# Shaping a nanobody against the bacterial RNA-binding protein KhpA

The target, KhpA: MTEARNSDPASLVEYIARSLVRNPDDVQVLPVKSPASLILELRVNKDDIGMIIGKGGRIAKAVRVLLNAISVKKIILDDGREERYQKVLLEIVDEA

The starting nanobody: QVQLQESGGGLVQAGGSLRLSCAASRSLSSIPVINWYRQPPGMQRELVATIVRSGRTDYADSVKGRFTISRDRARNTVYLQMNSLKPEDTGVYYCNAELYKYGSRDADQYWGQGTQVTVSS

Backbone model:
Amino acid sequence: MTEARNSDPASLVEYIARSLVRNPDDVQVLPVKSPASLILELRVNKDDIGMIIGKGGRIAKAVRVLLNAISVKKIILDDGREERYQKVLLEIVDEA
Amino acid sequence: QVQLQESGGGLVQAGGSLRLSCAASRSLSSIPVINWYRQPPGMQRELVATIVRSGRTDYADSVKGRFTISRDRARNTVYLQMNSLKPEDTGVYYCNAELYKYGSRDADQYWGQGTQVTVSS
């Protein structure tokens, strides 16, 4: 795994989510490649969804702001290939 | 591990509409990503539309505003509504599902057999 993968958007979201939840081992980030966007589907334990969203959605909104601001909008695949995107989006999935 | 079957293709005049269907062999809630691809004559397959499990959609620029991907979870079916069709939309349209293994960033790809769409001028 390269240094760039450790700092890519999917790894960033995973790190943040694991730091916020009571069940860090249930955190999973799925990198969905779509025509114009990298969509990061974040899955957490159903009991942790409130921690990820935050009061008034403030935590989820902050994460989305960070994803919009980062300079590195790519995913590094298991074989080391890079795929770059114009946008990185967060989707929170509430099924565990 | 997912079987996909497309239907709804055919011959249509420019300006017309078609709705493609893709029946999945398992619950749509268990499939993280469903895509429509198309392959124009003599060209590579190209990604046209995506729907993720949460319901978010995305489209290639060439079809935005004309094509709509949607789903019916009760019928395990994904649709592609194609309006204002152009001869350039001619091709074989494929339904595709992506399933990710735990801890992997690569997906296993599952394809339907394809359905022909022909748009005459």

The site centres on the target's strands, where hydrophobic L30, P31, V32 and I39 lie alongside acidic E41 and E91. It extends to the target's S34–S37 loop, helical R5 and S11, and loop residues D8 and D78. Numbering is sequential along each chain and follows no antibody scheme.

All structures and binding outcomes here are computed estimates, untested by experiment. Each step makes swaps in the template, the best binder so far.

## Step 1: R to Y at position 53, Y to T at 100, S to T at 104, R to I at 105

Problem: If built, would this variant be expected to outbind the template?

Solution: Probably not; it would fall far short. In the template, binder R53 pairs with target E41, and binder R105 with target D8. Neither replacement is charged, which may explain why no reliable pose emerges. The template stays.

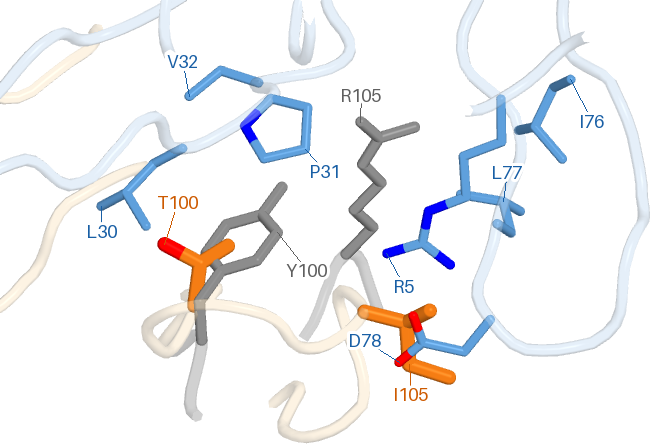
R to I at 105 and Y to T at 100, overlaid on the earlier pose near target P31 and D78, with old side chains gray, new ones orange and target residues blue. Here and below, any dashes link polar atoms that lie close in one sampled model; a bond that most other predictions lack is treated as absent in the text.

## Step 2: P to V at position 32, R to Y at 56, S to H at 104, R to I at 105

Problem: What binding outcome should we expect relative to the template?

Solution: Likely severely impaired, so the template stays. The variant cannot be placed with confidence. It gives up the arginines that form salt bridges with target E91 and D8, a plausible cost against acidic patches.

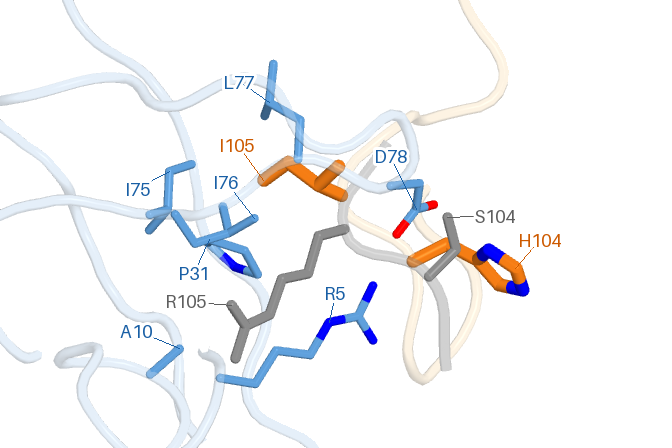
R to I at 105 and S to H at 104, near target R5, I75 and D78.

## Step 3: S to T at position 29, T to N at 50, R to W at 53, S to N at 54

Problem: Would this variant bind better or worse than the template?

Solution: Far worse, by prediction, and it is dropped. Binder R53 and S54 make polar contacts with target E41 and E91 in the template. Bulky, neutral tryptophan may suit that surface poorly, though the new pose is too uncertain to tell.

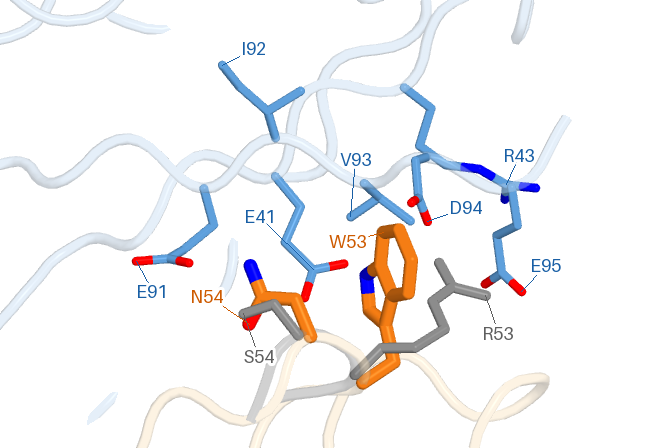
R to W at 53 and S to N at 54, overlaid on the earlier pose near target E41 and E91.

## Step 4: V to L at position 33, D to Y at 58, Y to L at 59, R to D at 105

Problem: Do these swaps favour binding or disfavour it?

Solution: They are predicted to disfavour it strongly, and are discarded. No dependable pose results. Tyrosine probably cannot reproduce binder D58's hydrogen bonds to target S34, A36 and S37, while aspartate at 105 would bring negative charge toward target D8.

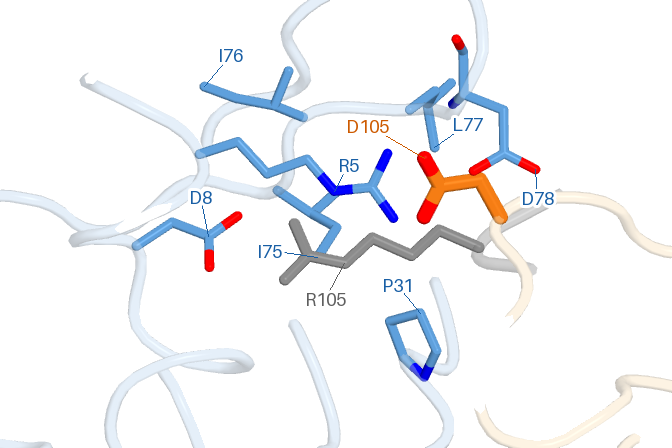
R to D at 105, overlaid on the earlier pose near target D8 and D78.

## Step 5: S to L at position 104, D to E at 106

Problem: Do these swaps leave affinity unchanged?

Solution: No, predicted affinity increases, and this becomes the template. Both positions let go of target D78, and the pose shifts. Binder E106 now rests against target T2 and A4, and binder E98 pairs with target R5, although the bridge to target E41 is lost. Relieving repulsion between binder D106 and target D78 may contribute.

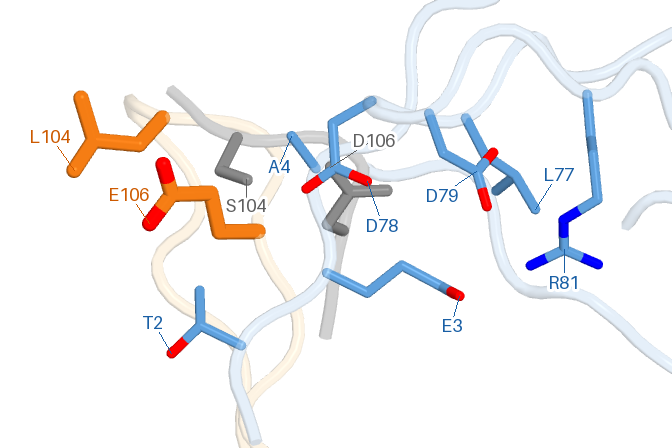
D to E at 106 and S to L at 104, with target T2, A4 and D78.

## Step 6: E to Q at position 98, Y to F at 100

Problem: Assuming this variant were built, should we expect it to outbind the template?

Solution: Probably not; it would fall short, so the template stays. Binder F100 adds contacts with target E41 and R43, but neutral Q98 loses the salt bridge to target R5. Binder R105 also loses hydrogen bonds to target R5 and S11, suggesting this pose relies on that polar network.

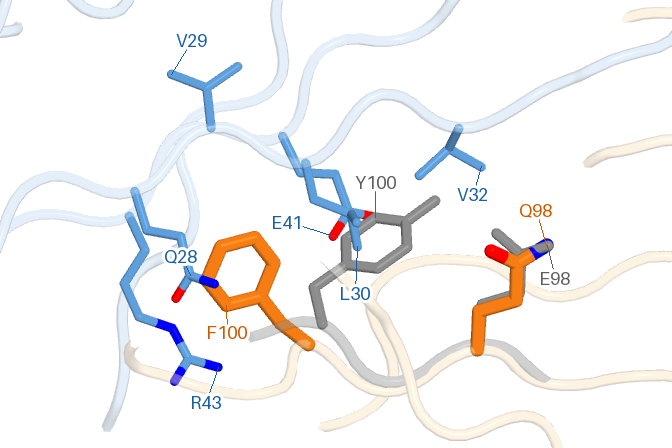
Y to F at 100 and E to Q at 98 near target L30 and V32, with the old binder overlaid on the new pose.

## Step 7: V to T at position 33, R to V at 105

Problem: How should binding compare with the template's?

Solution: It is expected to be greatly impaired, and neither swap is kept. The pose is unresolved. Valine cannot replace binder R105's hydrogen bond to target S11 or its current bridge to target E14, and threonine would put a hydroxyl against hydrophobic target V32.

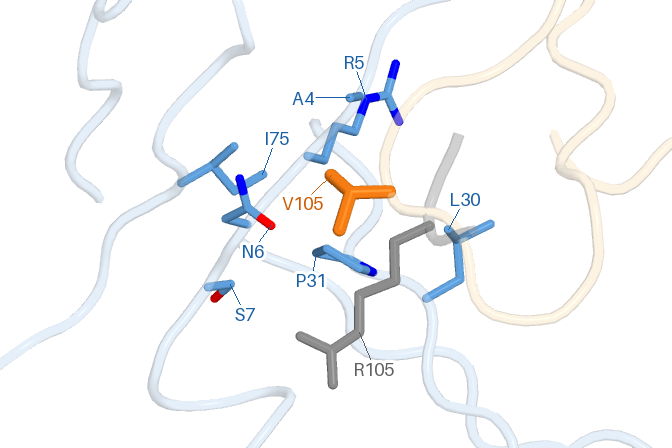
R to V at 105, overlaid on the earlier pose near target R5 and P31.

## Step 8: E to Q at position 98, Y to F at 102

Problem: Would this variant bind more or less tightly than the template?

Solution: Much less tightly, as modelled; the template stays. Binder Q98 again gives up the bridge to target R5, F102 leaves target Q28, and binder E106 leaves target T2 and A4. Small chemical changes seem to unsettle much of CDR3.

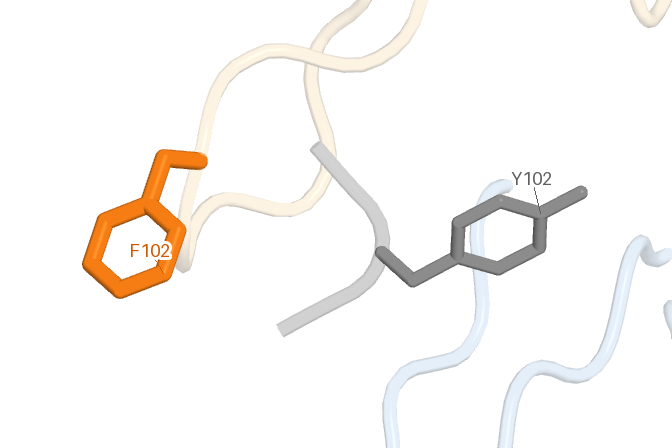
Y to F at 102, with the old binder overlaid on the new pose and no target residue near enough to draw.

## Step 9: R to K at position 56, Y to T at 59, Y to F at 100, Y to K at 102

Problem: Does this combination help binding or hinder it?

Solution: Neither, the prediction suggests, so the template stays. Binder K56 keeps the salt bridge to target E91, and F100 keeps contact with target L30. Preserving the charge and the ring may be enough here.

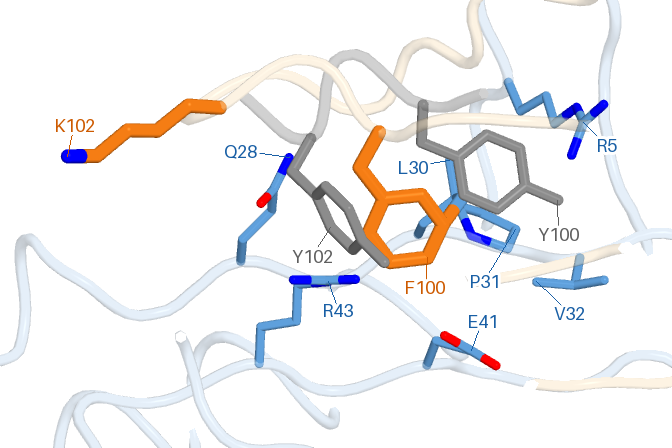
Y to F at 100 and Y to K at 102, near target Q28, L30 and R43.

## Step 10: D to W at position 58, Y to F at 59, Y to H at 100, Y to M at 102

Problem: Does affinity stay as it is?

Solution: No, predicted affinity drops sharply, and the variant is set aside. It has no trustworthy pose. Binder D58's small carboxylate accepts hydrogen bonds from the target's S34–S37 loop, a role tryptophan is unlikely to fill, though the other swaps may share the blame.

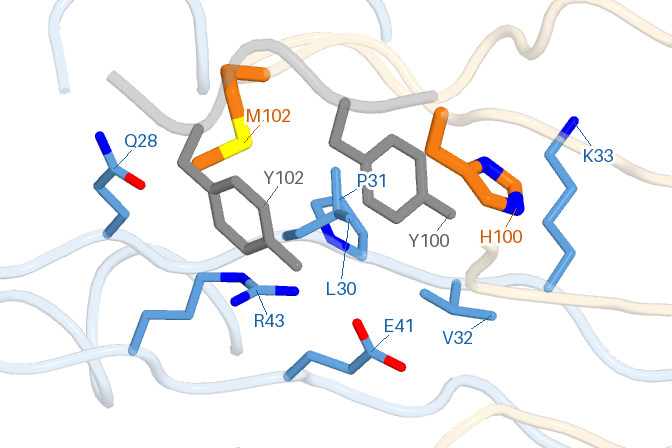
Y to H at 100 and Y to M at 102, near target Q28 and L30.

## Step 11: R to T at position 56, Y to F at 59, Y to F at 102, R to H at 105

Problem: Once built, would this variant be expected to beat the template at binding?

Solution: Probably not; it would fall short, and the template stays. Binder H105 keeps the backbone bond to target R5 but loses target S11 and E14. Binder T56 trades the salt bridge with target E91 for a hydrogen bond. A regained bridge to target E41 apparently cannot compensate.

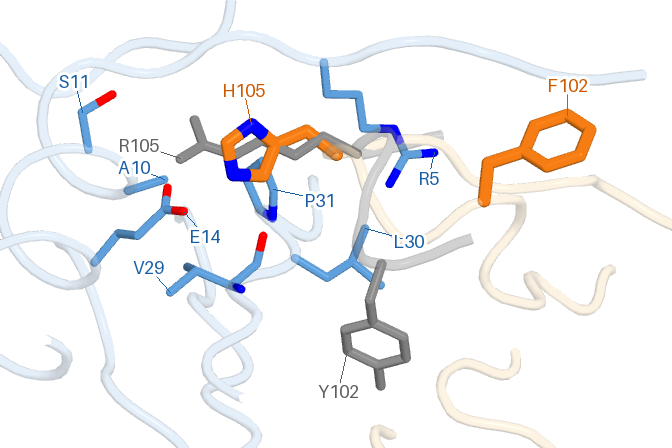
R to H at 105 and Y to F at 102, with target R5, S11 and E14.

## Step 12: V to A at position 33, E to Q at 98, Y to F at 100, Y to F at 102

Problem: What is the expected effect on binding?

Solution: Likely improved, and this becomes the template. The pose shifts: binder Q98 hydrogen-bonds to the backbone of target K33, F100 lies across hydrophobic target L30, P31 and V32, and binder R53 regains its bridge to target E41.

Three of these swaps appear in the losing pairs of steps 6 and 8. The smaller A33 may let them settle differently, but no variant tests it alone.

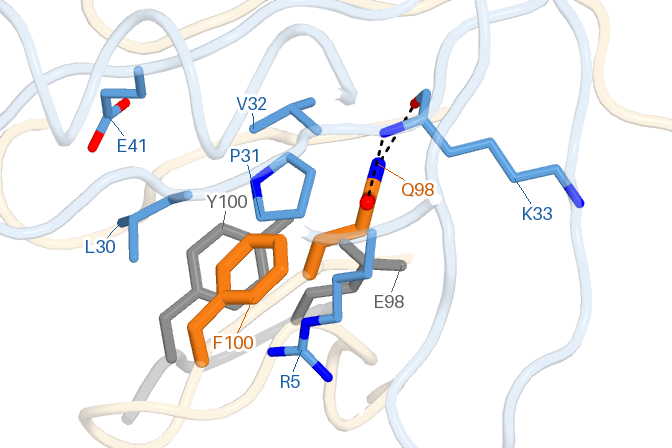
Y to F at 100 and E to Q at 98, near target L30, V32 and K33.

## Step 13: Q to E at position 98, F to Y at 100, F to Y at 102, E to A at 106

Problem: Would this variant bind better or worse than the template?

Solution: Far worse, as computed, so it is dropped. Binder E98 loses the bond to target K33, and A106 cannot keep E106's salt bridge with target R81. Binder Y100 hydrogen-bonds to target E41 but leaves target P31 and V32, perhaps a poor exchange.

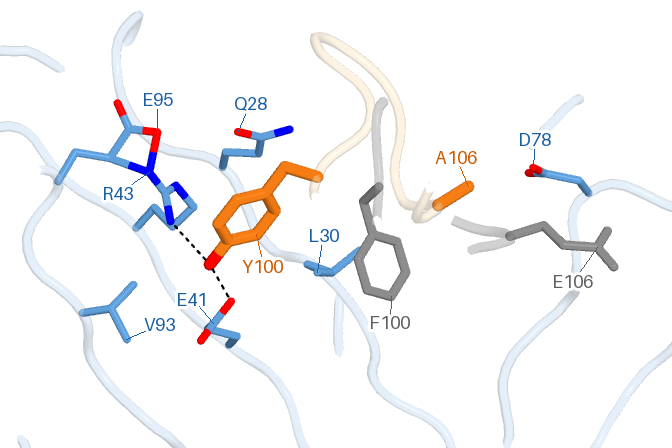
F to Y at 100 and E to A at 106, with target L30, E41 and D78.

## Step 14: V to M at position 52, R to T at 53, R to V at 56, Y to H at 59

Problem: Do these swaps favour binding or disfavour it?

Solution: They heavily disfavour modelled binding; the template stays. Salt bridges to target E41 and E91 both vanish, and the pose shifts. Binder M52 adds contact with target V32, apparently too little to offset the missing charges.

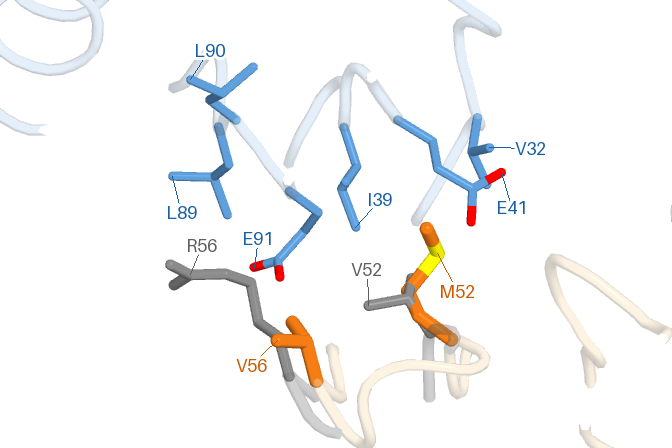
V to M at 52 and R to V at 56, near target V32, I39 and E91.

## Step 15: P to A at position 32, T to V at 50, S to N at 54, F to G at 102

Problem: Do these swaps leave affinity unchanged?

Solution: No, computed affinity falls steeply, and none is kept. The binder's smaller A32 and G102 only graze target L30 and Q28. Hydrogen bonds to target E91, S37 and K33 disappear too, so several modest losses may add up.

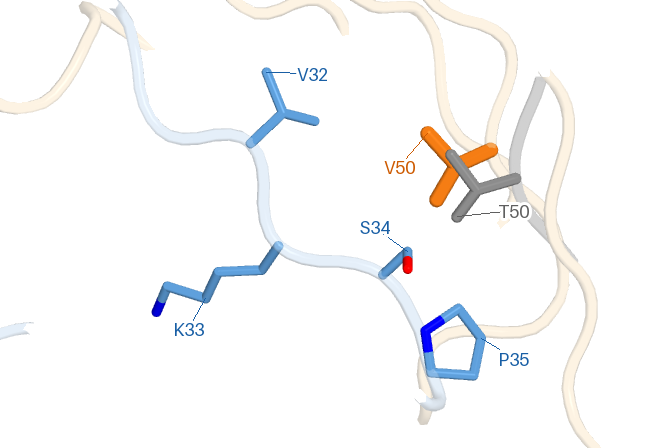
T to V at 50, near target S34 and P35.

## Step 16: S to M at position 29, I to V at 34, S to A at 54, A to P at 107

Problem: If built, would this variant be expected to outbind the template?

Solution: Most likely, yes, and it becomes the template. Binder A54 still touches target E91 without serine's hydrogen bond, and the other new residues make no lasting target contact. Binder R53 and R56 gain packing against target E41 and I39. Proline might stiffen CDR3, but the contacts do not clearly explain the gain.

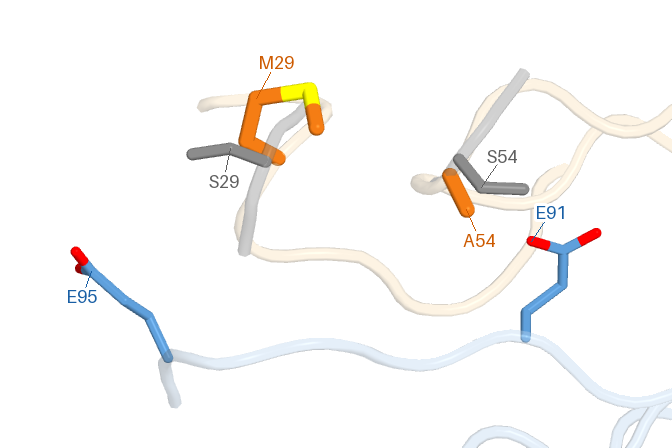
S to A at 54 and S to M at 29, with target E91 and E95.

## Step 17: Y to L at position 59, F to Y at 100, R to S at 105, E to F at 106

Problem: What binding outcome should we expect here?

Solution: Likely much impaired, so the template stays. Its R105 bridges to target D8 and hydrogen-bonds to target S11, I76 and D78, all of which the short serine loses. Binder F106 also forfeits the bridge to target R81, probably compounding the damage.

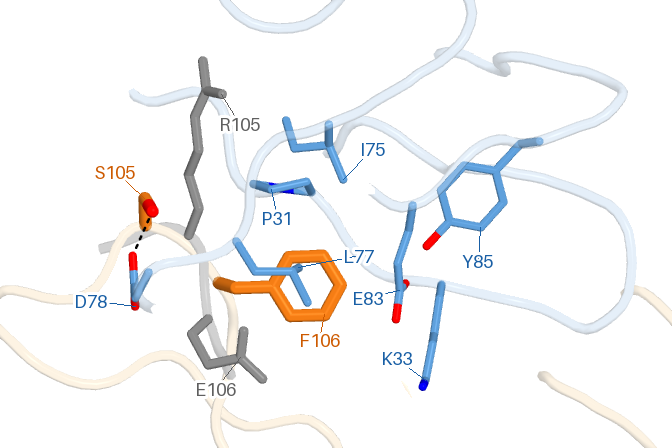
R to S at 105 and E to F at 106, near target P31, I75 and D78.

## Step 18: A to S at position 54, F to Y at 100, L to S at 104, R to Y at 105

Problem: Would this variant bind more or less tightly than the template?

Solution: Far less tightly, by prediction; the template stays. Binder S54 recovers its hydrogen bond to target E91, but Y105 loses arginine's network and merely brushes target E14 and V29. Binder Y100 also leaves target V32. Bulk at 105 seems no substitute for charge and hydrogen bonding.

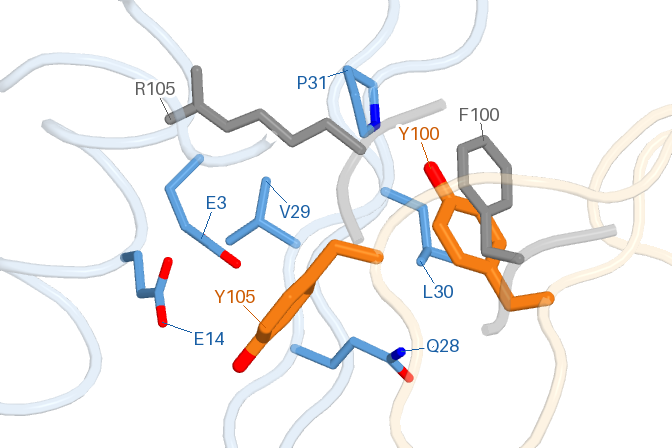
R to Y at 105 and F to Y at 100 near target E14 and L30, with the old binder overlaid on the new pose.

## What KhpA wants from a binder

The best design comes from step 16, carries the swaps of steps 5 and 12 as well, and is predicted to bind far better than the start.

Its sequence: QVQLQESGGGLVQAGGSLRLSCAASRSLMSIPAVNWYRQPPGMQRELVATIVRAGRTDYADSVKGRFTISRDRARNTVYLQMNSLKPEDTGVYYCNAQLFKFGLREPDQYWGQGTQVTVSS

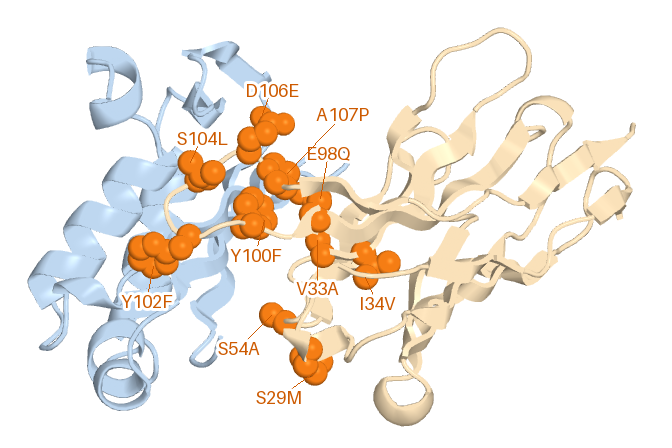
The final complex, with the target pale blue, the binder pale orange and side chains that differ from the start as orange spheres.

The predictions favour positive side chains facing the target's acids: binder R53 at target E41, R56 at target E91 and R105 at target D8. Lysine appears tolerable at 56. They also favour a small acceptor, binder D58, against the target's S34–S37 loop.

In the final pose, the preferred arrangement puts binder F100 on target L30, P31 and V32, with a small residue at binder position 33. Binder Q98 bonds to the backbone of target K33, and binder E106 pairs with target R81.

The predictions argue against replacing binder R53 or R105, putting a large aromatic at 58, or returning to tyrosine at 100 in this pose. Because the swaps always come in groups, these preferences are inferences, and a swap that fails in one combination can belong to a better design in another.